# Designing a minibinder for the bacterial UPF0235 protein A2505_02825

How does a small protein grip a surface where nonpolar side chains, charges and exposed backbone lie close together? Covering the nonpolar parts can pay, but each polar group that is stripped of water needs a new partner. This is the problem that the bacterial UPF0235 protein A2505_02825 poses for a 64-residue minibinder. Every structure and binding effect described here comes from computation, not experiment.

Target sequence: MTYLREQADGASVRLSIHVQPKASRTRLAGLHGEALKLCLTSPPVDGKANAAVIKFFAKLFKIPRAAVILTSGEASRDKRLILAGISAAQAEAVLRPLLNPKLTPHADHEAY

Starting binder: MEIYLEYNEELDLYNVYVRDDGKDIIVKGNAELKKGVPSPVVVLFLDKNEEVQKTIRFTIKLLQ

Co-folded model of the target and the binder:
């Protein structure tokens, strides 16, 4: 996964985010290149975009806002976050259903 | 080691820094300080490639 990278401490993940402004509602909307596409309802020039991103992921992962740390892209639509205390397995379990609400079974049925 | 906190109005969080200049380790963090309530603090230690090498998570209670 290119948008999700486990950190060297084994207890944090980095998310790569692309912000899409002026959406009808705040939601994850798949991928933008190698980044998670996050739709926000505010315009991109609103100084509150970073706060909205932090609030969204804190709520999604049920962690304090303090545990969602913006490390790059404060003035850019392309942002990087650290989720402290979240393993790659936990992050995938939370994100996978939102990016692919129905798993399309791959046809590896012969091994059963 | 001294921990420096600066309120960030845009995020409504305290940014956390360490005043130990000249090291190869970058320190970033956030705190949700609330008076009278145990408040979460998270501090990251990153290398020059922005890879998190260590995370410290704890709570602080501001008295009064």
């Amino acid at each position: 996964m290119t948008y999700l990278r486990e950190q060297a401490d084994g207890a944090s993940v980095r998310l790569s985010i692309h912000v899409q402004p002026k959406a009808s509602r705040t939601r994850l909307a798949g991928l933008h290149g190698e980044a998670l596409k996050l739709c926000l309802t505010s315009p991109p020039v609103d100084g509150k975009a970073n706060a909205a991103v932090i609030k969204f992921f804190a709520k999604l992962f049920k962690i304090p806002r303090a545990a969602v740390i913006l490390t790059s892209g404060e003035a850019s639509r392309d942002k990087r976050l650290i989720l402290a205390g979240i393993s790659a397995a936990q992050a995938e379990a939370v994100l996978r259903p939102l990016l692919n609400p129905k798993l399309t079974p791959h046809a590896d049925h012969e091994a059963y | 080691m001294e921990i420096y906190l600066e309120y960030n109005e845009e995020l409504d969080l305290y940014n956390v820094y360490v005043r130990d200049d000249g090291k190869d380790i970058i320190v970033k963090g956030n705190a949700e300080l609330k008076k009278g309530v145990p408040s979460p603090v998270v501090v990251l230690f990153l290398d020059k490639n922005e890879e998190v090498q260590k995370t410290i998570r704890f709570t602080i209670k501001l008295l009064q």

Each variant mutates the binder and is compared with the working design, the best one found up to that point.

## Leucine 44 to glutamine, glutamate 51 to proline

Q: What follows from a polar residue in the fourth strand and a proline in a loop?

A: The calculation strongly disfavors the pair and finds no reliable pose. Binder Leu44 had covered target Ile69 and Ile82, while Glu51 formed a salt bridge with target Arg5 and contacted Gln7 and Ala8. Glutamine may suit the isoleucines poorly, or proline may distort the loop.

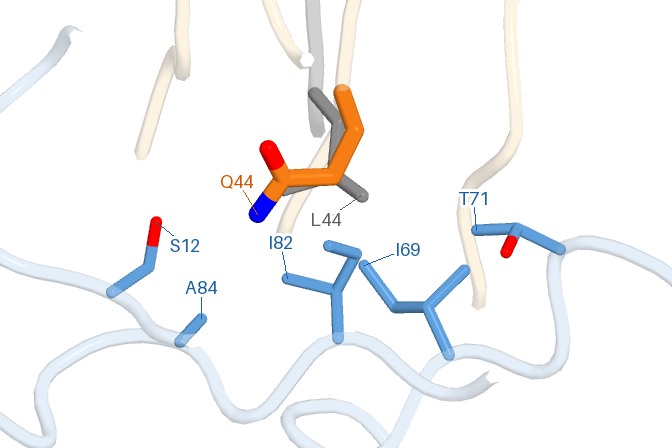
Leucine 44 to glutamine near target Ile69 and Ile82, with the old side chain gray, the new one orange and target residues blue. The close-ups each come from a single predicted structure, whose polar contacts are dashed; a bond that most other predictions lack is treated as absent in the text.

## Glutamate 10 to leucine, aspartate 12 to tyrosine

Q: How does the binder fare with these two acids replaced?

A: The modelled interface deteriorates. Leu10 rests on target Gly47 as glutamate did, but Tyr12 only grazes target Arg65, where aspartate made a salt bridge and a backbone hydrogen bond. That loss is a plausible cause, though the mutations are not separated.

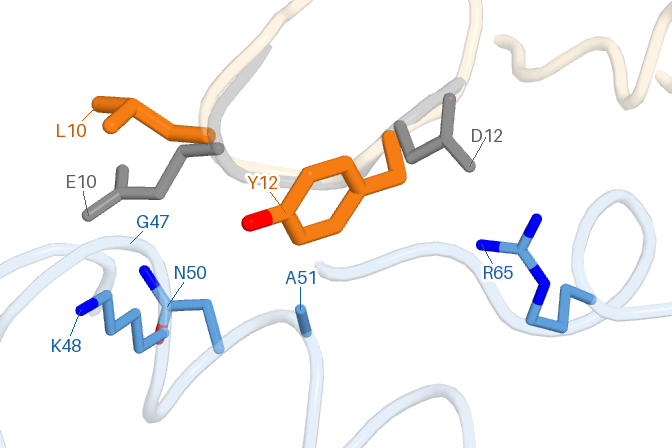
Glutamate 10 to leucine and aspartate 12 to tyrosine, with target Gly47 and Arg65.

## Glutamine 53 to histidine

Q: What does a ring do here in the fifth strand?

A: The calculation is essentially indifferent, and the working design stays. Both side chains merely brush target Ala8 and Asp9. Binder Glu51 loses its contacts with target Gln7 and Ala8, at no evident cost.

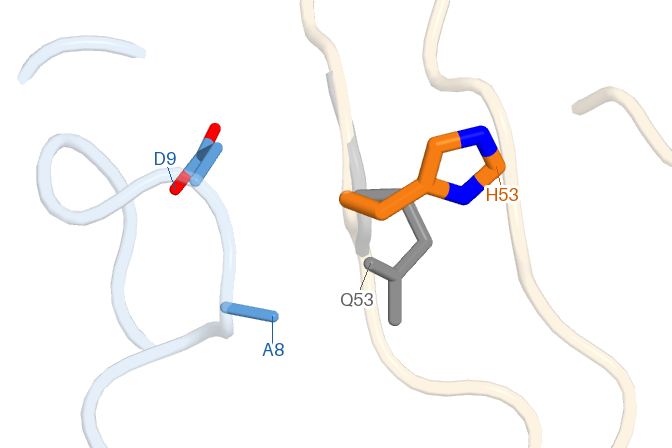
Glutamine 53 to histidine, beside target Ala8 and Asp9.

## Asparagine 30 to glutamate

Q: What happens when this third-strand amide becomes a longer acid?

A: The variant is disfavored by the calculation. Asn30 lay against target Ala66 and Ile69 and hydrogen-bonded to the backbone of Val68, whereas Glu30 hardly reaches Ala66. A carboxylate cannot donate a hydrogen bond as an amide can, which may explain the loss. Binder Glu10 and Leu11 also shed contacts.

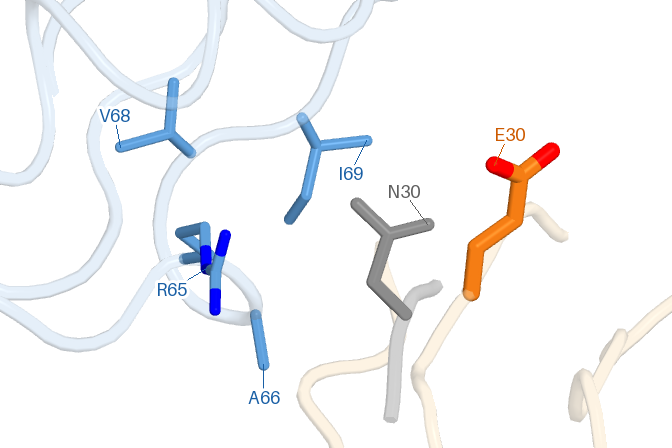
Asparagine 30 to glutamate, with target Ala66, Val68 and Ile69.

## Asparagine 15 to arginine

Q: What does a long, positive side chain do on the second strand?

A: The modelled interface improves, and this becomes the working design. Asn15 had no lasting target contact, but Arg15 forms a salt bridge with target Glu74, probably thanks to its reach as well as its charge. Binder Glu10 also gains a hydrogen bond to the backbone of target Gly47.

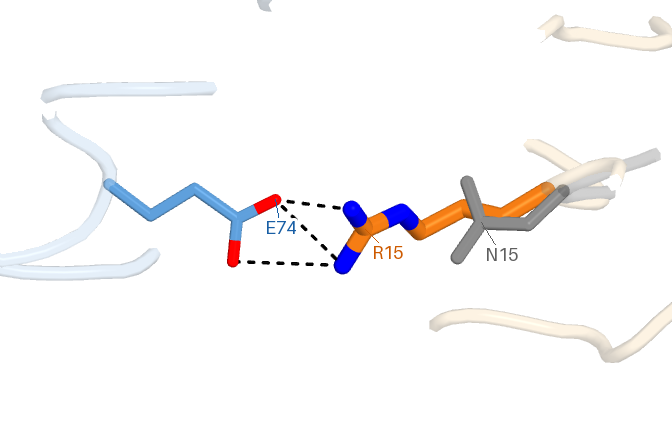
Asparagine 15 to arginine, with target Glu74.

## Glutamate 9 to lysine, proline 40 to glutamate

Q: How do a charge reversal and a new acid fare together?

A: The calculation disfavors them. Loop position 9 has no steady target contact either way. Pro40, in the fourth strand, sat against target Pro64 and Ala66, which Glu40 only skims, and binder Glu32 loses its hydrogen bonds to the target backbone. A flexible acid probably covers this nonpolar spot less well than a compact ring.

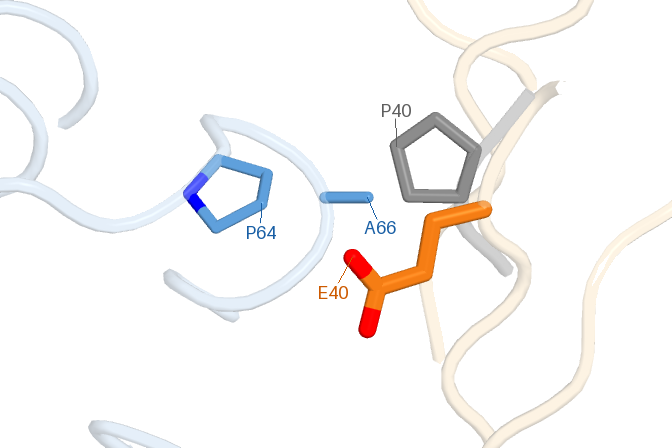
Proline 40 to glutamate, near target Pro64 and Ala66.

## Proline 40 to arginine, lysine 54 to asparagine

Q: And with a base at 40, alongside an amide at 54?

A: The modelled interface deteriorates here too. Arg40 keeps contact with target Pro64 but gives up Ala66, while position 54 grazes target Asp9 before and after. Both charged replacements thus loosen the contact with Ala66, though neither is tested alone.

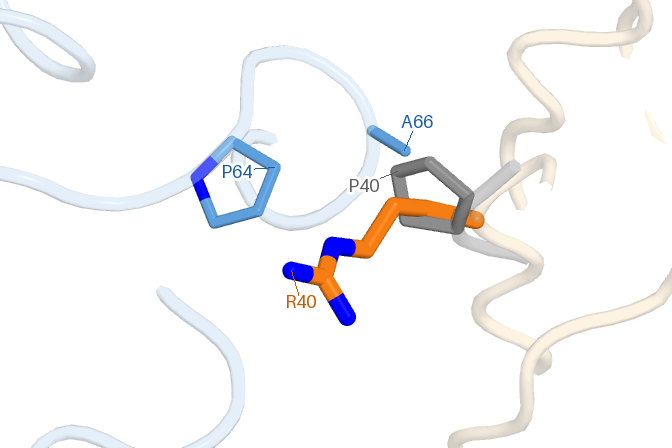
Proline 40 to arginine, near target Pro64 and Ala66.

## Glycine 22 to asparagine, glutamate 51 to aspartate

Q: What comes of enlarging one loop residue and shortening another?

A: The calculation favors the pair, and both join Arg15 in the working design. Position 22 makes no steady target contact in either form. Asp51 keeps the packing and the hydrogen bond to the backbone of target Ala8, but no longer lies against Gln7. These contacts do not explain the gain, and either mutation could be responsible.

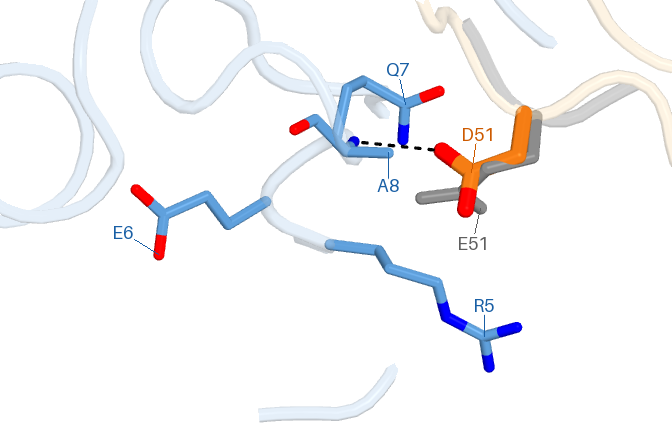
Glutamate 51 to aspartate, with target Gln7 and Ala8.

## Glycine 29 to methionine, valine 52 to tryptophan

Q: What is the effect of adding nonpolar bulk in two places?

A: The variant is heavily disfavored, with no dependable pose. Gly29, in the third strand, had barely met target Ile69. Val52 had nestled against target Gln7 and Ile82, its backbone hydrogen-bonding to Gln7, Ala8 and Asp9. Either larger side chain might crowd the fit.

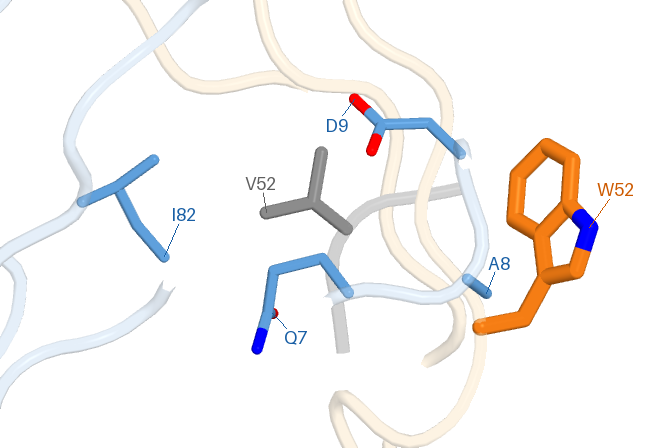
Valine 52 to tryptophan, laid onto the earlier design's pose, with target Gln7, Ala8, Asp9 and Ile82.

## Glutamate 10 to aspartate, asparagine 30 to proline

Q: How does a shorter loop acid combine with a proline in a strand?

A: The calculation strongly disfavors this and cannot place the binder with confidence. Glu10 had bonded to the backbone of target Gly47, close to the like-charged Asp46. Proline removes the amide that reached target Val68 and tends to disrupt strands, making it the likelier, though unproven, culprit.

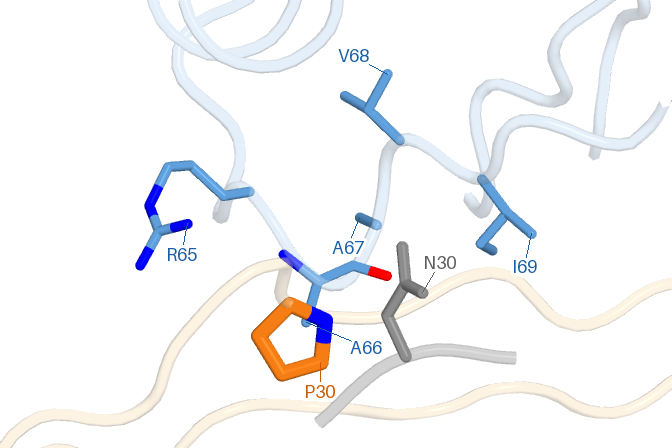
Asparagine 30 to proline, laid onto the earlier design's pose, with target Ala66, Val68 and Ile69.

## Valine 42 to threonine

Q: What does trading a methyl for a hydroxyl do in the fourth strand?

A: The modelled interface deteriorates. Val42 packed against target Ala66, Ala67 and Ile69. Thr42 keeps Ile69 and adds a hydrogen bond to the backbone of Ala66, but loses the packing on both alanines. The new bond apparently does not repay the lost nonpolar contact.

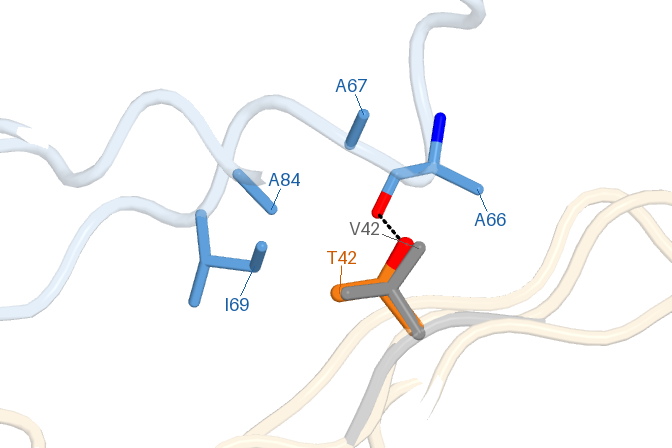
Valine 42 to threonine, with target Ala66, Ala67 and Ile69.

## Asparagine 30 to leucine, glutamate 32 to glutamine

Q: What if an amide turns nonpolar and a nearby acid turns neutral?

A: The modelled interface deteriorates sharply. Leu30 still touches target Ala66 and Ile69 but cannot hydrogen-bond to Val68. Gln32 only brushes target Arg65 and Ala66, losing glutamate's hydrogen bonds to their backbone and its salt bridge with Arg65. Both mutations may contribute, and new contacts elsewhere do not compensate.

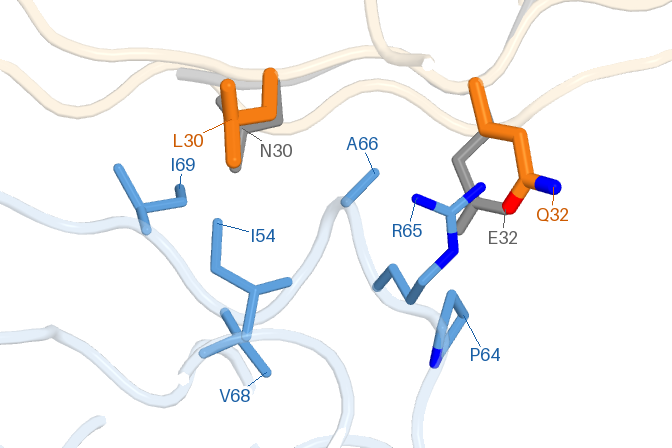
Asparagine 30 to leucine and glutamate 32 to glutamine, with target Arg65, Ala66, Val68 and Ile69.

## Valine 42 to threonine, arginine 57 to proline

Q: How does threonine 42 fare with a proline in the fifth strand?

A: The calculation disfavors the pair by a wide margin. Thr42 now scarcely touches target Ile69 and Ala84, and Pro57 loses arginine's contact with Ala84. Distant contacts shift too, with binder Glu10 moving from target Gly47 to Ala51 and Lys55. Since threonine alone costs less, proline probably adds harm by disturbing its strand.

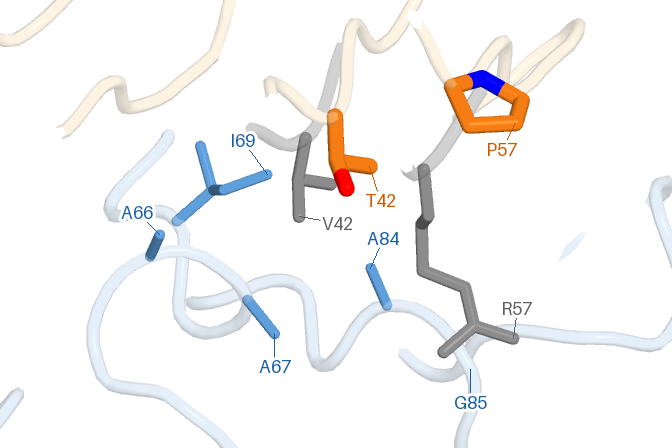
Valine 42 to threonine and arginine 57 to proline, with target Ile69 and Ala84.

## Valine 42 to threonine, glutamine 53 to isoleucine

Q: And when threonine 42 comes with a branched, nonpolar residue at 53?

A: This variant is also disfavored. Thr42 makes the same contacts as it does alone, and Ile53 finds no steady partner. Binder Asp51 gains a salt bridge with target Arg14, but it and Val52 let go of target Ala8. Threonine could account for the decline by itself.

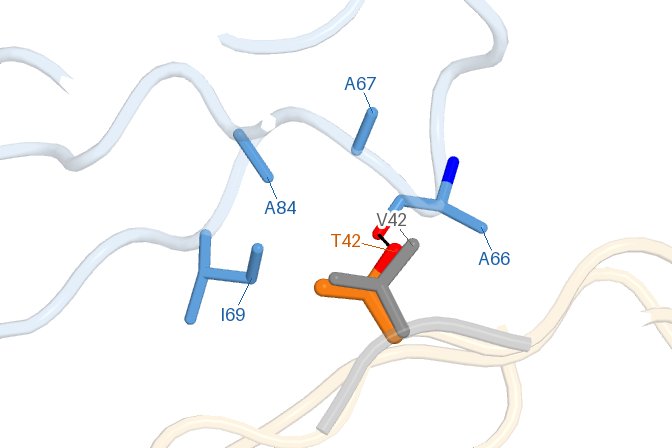
Valine 42 to threonine, beside target Ala66, Ala67 and Ile69.

## Glutamate 10 to glutamine, glutamine 53 to serine

Q: What results from neutralizing a loop acid and shrinking a strand residue?

A: The modelled interface deteriorates greatly. Gln10 removes the like-charge encounter with target Asp46 and still rests on Gly47, but loses the hydrogen bond to its backbone. Ser53 skims target Ala8 and Asp9 as before, and binder Lys28 stops packing against target Thr71. Such modest changes do not readily explain so large a drop.

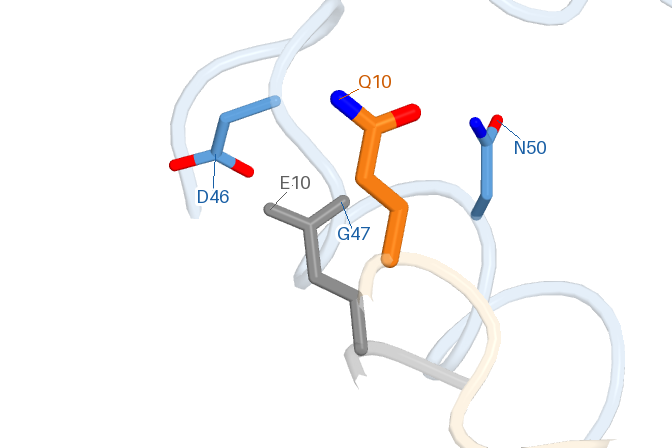
Glutamate 10 to glutamine, with target Asp46 and Gly47.

## Asparagine 30 to isoleucine

Q: What does a strand-friendly, nonpolar residue do here on its own?

A: It is strongly disfavored by the calculation. Ile30 barely reaches target Ala66 and loses both Ile69 and the hydrogen bond to Val68. Binder Glu10 and Leu11 lose packing as well. Together with the other variants at 30, this suggests that the site needs asparagine's small, polar amide.

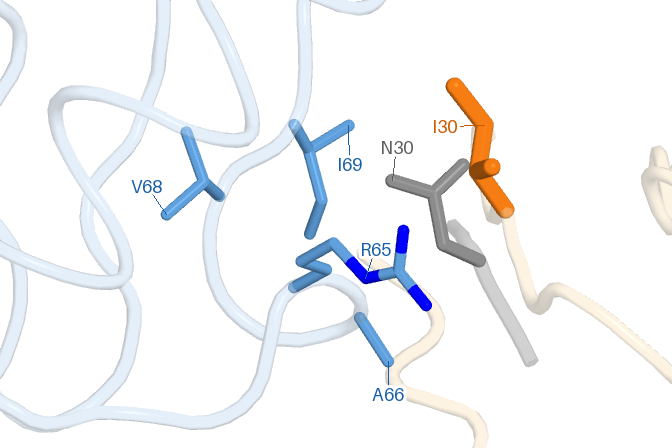
Asparagine 30 to isoleucine, with target Ala66, Val68 and Ile69.

## Glycine 29 to alanine, glutamine 53 to lysine

Q: How do an added methyl and an added positive charge fare?

A: The modelled interface deteriorates severely. Ala29 grazes target Ile69 as glycine did, and Lys53 has no steady partner. Farther away, binder Glu10 and Leu11 lose their packing on target Gly47, Asn50 and Ala51, which suggests a shifted binder. Either mutation could be the cause.

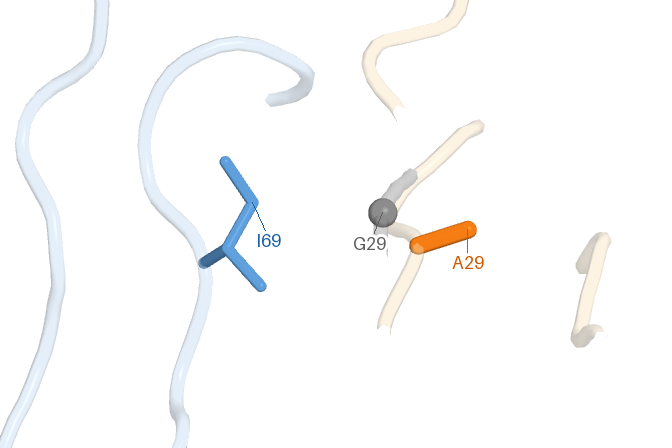
Glycine 29 to alanine, beside target Ile69.

## Aspartate 20 to glutamate, glutamate 32 to aspartate

Q: What happens when one loop acid grows and another shrinks?

A: The modelled interface improves, and both mutations enter the working design. Position 20 has no steady target contact with either acid. Asp32 keeps the salt bridge with target Arg65 while giving up glutamate's packing and hydrogen bonds at Arg65 and Ala66. Charge may therefore matter more than length here, but the contacts do not reveal the source of the gain.

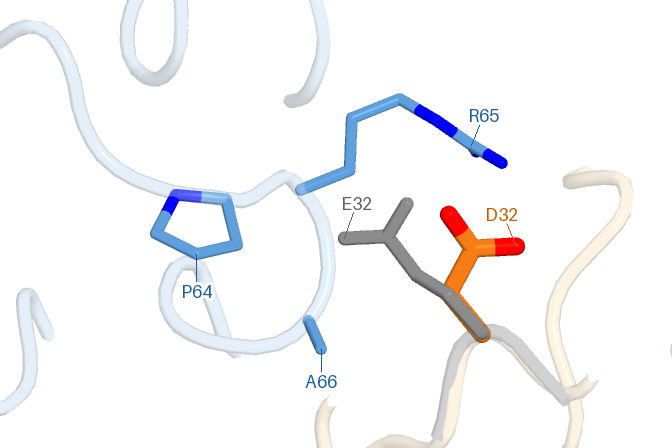
Glutamate 32 to aspartate, with target Arg65 and Ala66.

## Glycine 29 to methionine

Q: What does methionine do here without an accompanying mutation?

A: The calculation strongly disfavors it. Met29 makes no steady target contact, yet binder Leu11 and Leu13 lose target Ile54, and Asp12 loses its backbone hydrogen bond to target Arg65. The side chain probably acts indirectly by altering the binder's shape or seating, which would fit the other variants at 29.

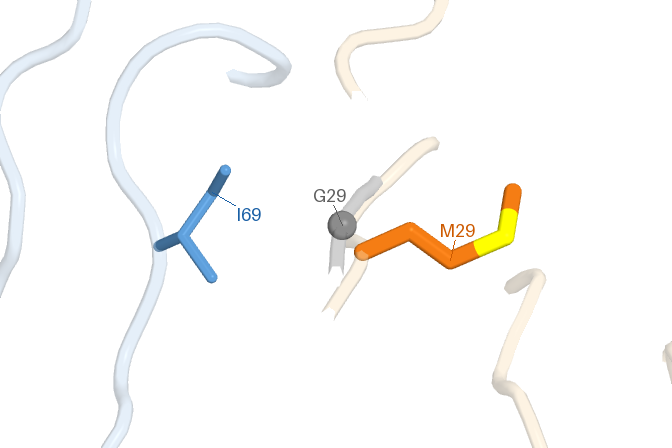
Glycine 29 to methionine, beside target Ile69.

## What the predictions favor at this site

The best design carries asparagine 15 to arginine, aspartate 20 to glutamate, glycine 22 to asparagine, glutamate 32 to aspartate and glutamate 51 to aspartate. The calculation favors it greatly over the start and is confident of its interface.

Final binder: MEIYLEYNEELDLYRVYVREDNKDIIVKGNADLKKGVPSPVVVLFLDKNEDVQKTIRFTIKLLQ

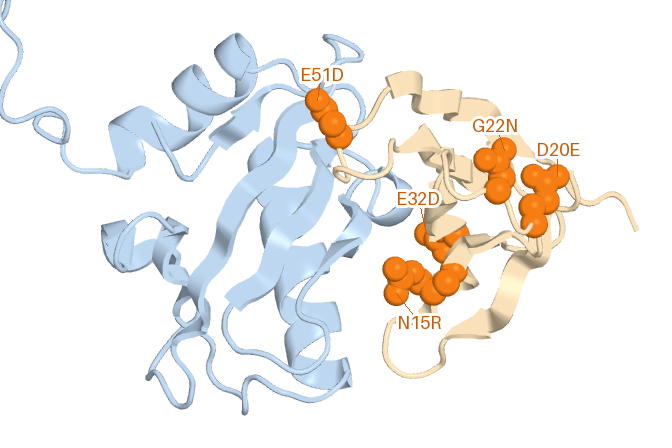
The final complex, with the target pale blue, the binder pale orange and side chains that differ from the start as orange spheres.

The predictions favor compact, nonpolar binder residues over the target's Pro64, Ala66, Ala67, Ile69 and Ile82, a role filled by Pro40, Val42, Leu44 and Val52. Of these, only Val42 is tested alone. Binder Leu11 and Leu13, never mutated, cover target Ile54.

Among polar contacts, they favor binder Asn30 for the backbone of target Val68, Arg15 for target Glu74 and an acid at 32 for target Arg65. The best design also keeps hydrogen bonds from binder Glu10, Asp12 and Lys28 to target Gly47, Arg65 and Thr71 respectively. Binder Asp51, Val52 and Thr55 hold the target's Gln7 to Ser12 stretch, and Glu50 pairs with target Arg80.

The calculations argue against enlarging binder Gly29, replacing Asn30 or putting a hydroxyl at 42. Less conclusively, because these come paired with other mutations, they also discourage charge at 40, bulk at 52, neutral residues at 10, 12 and 32, and new prolines in the interface strands.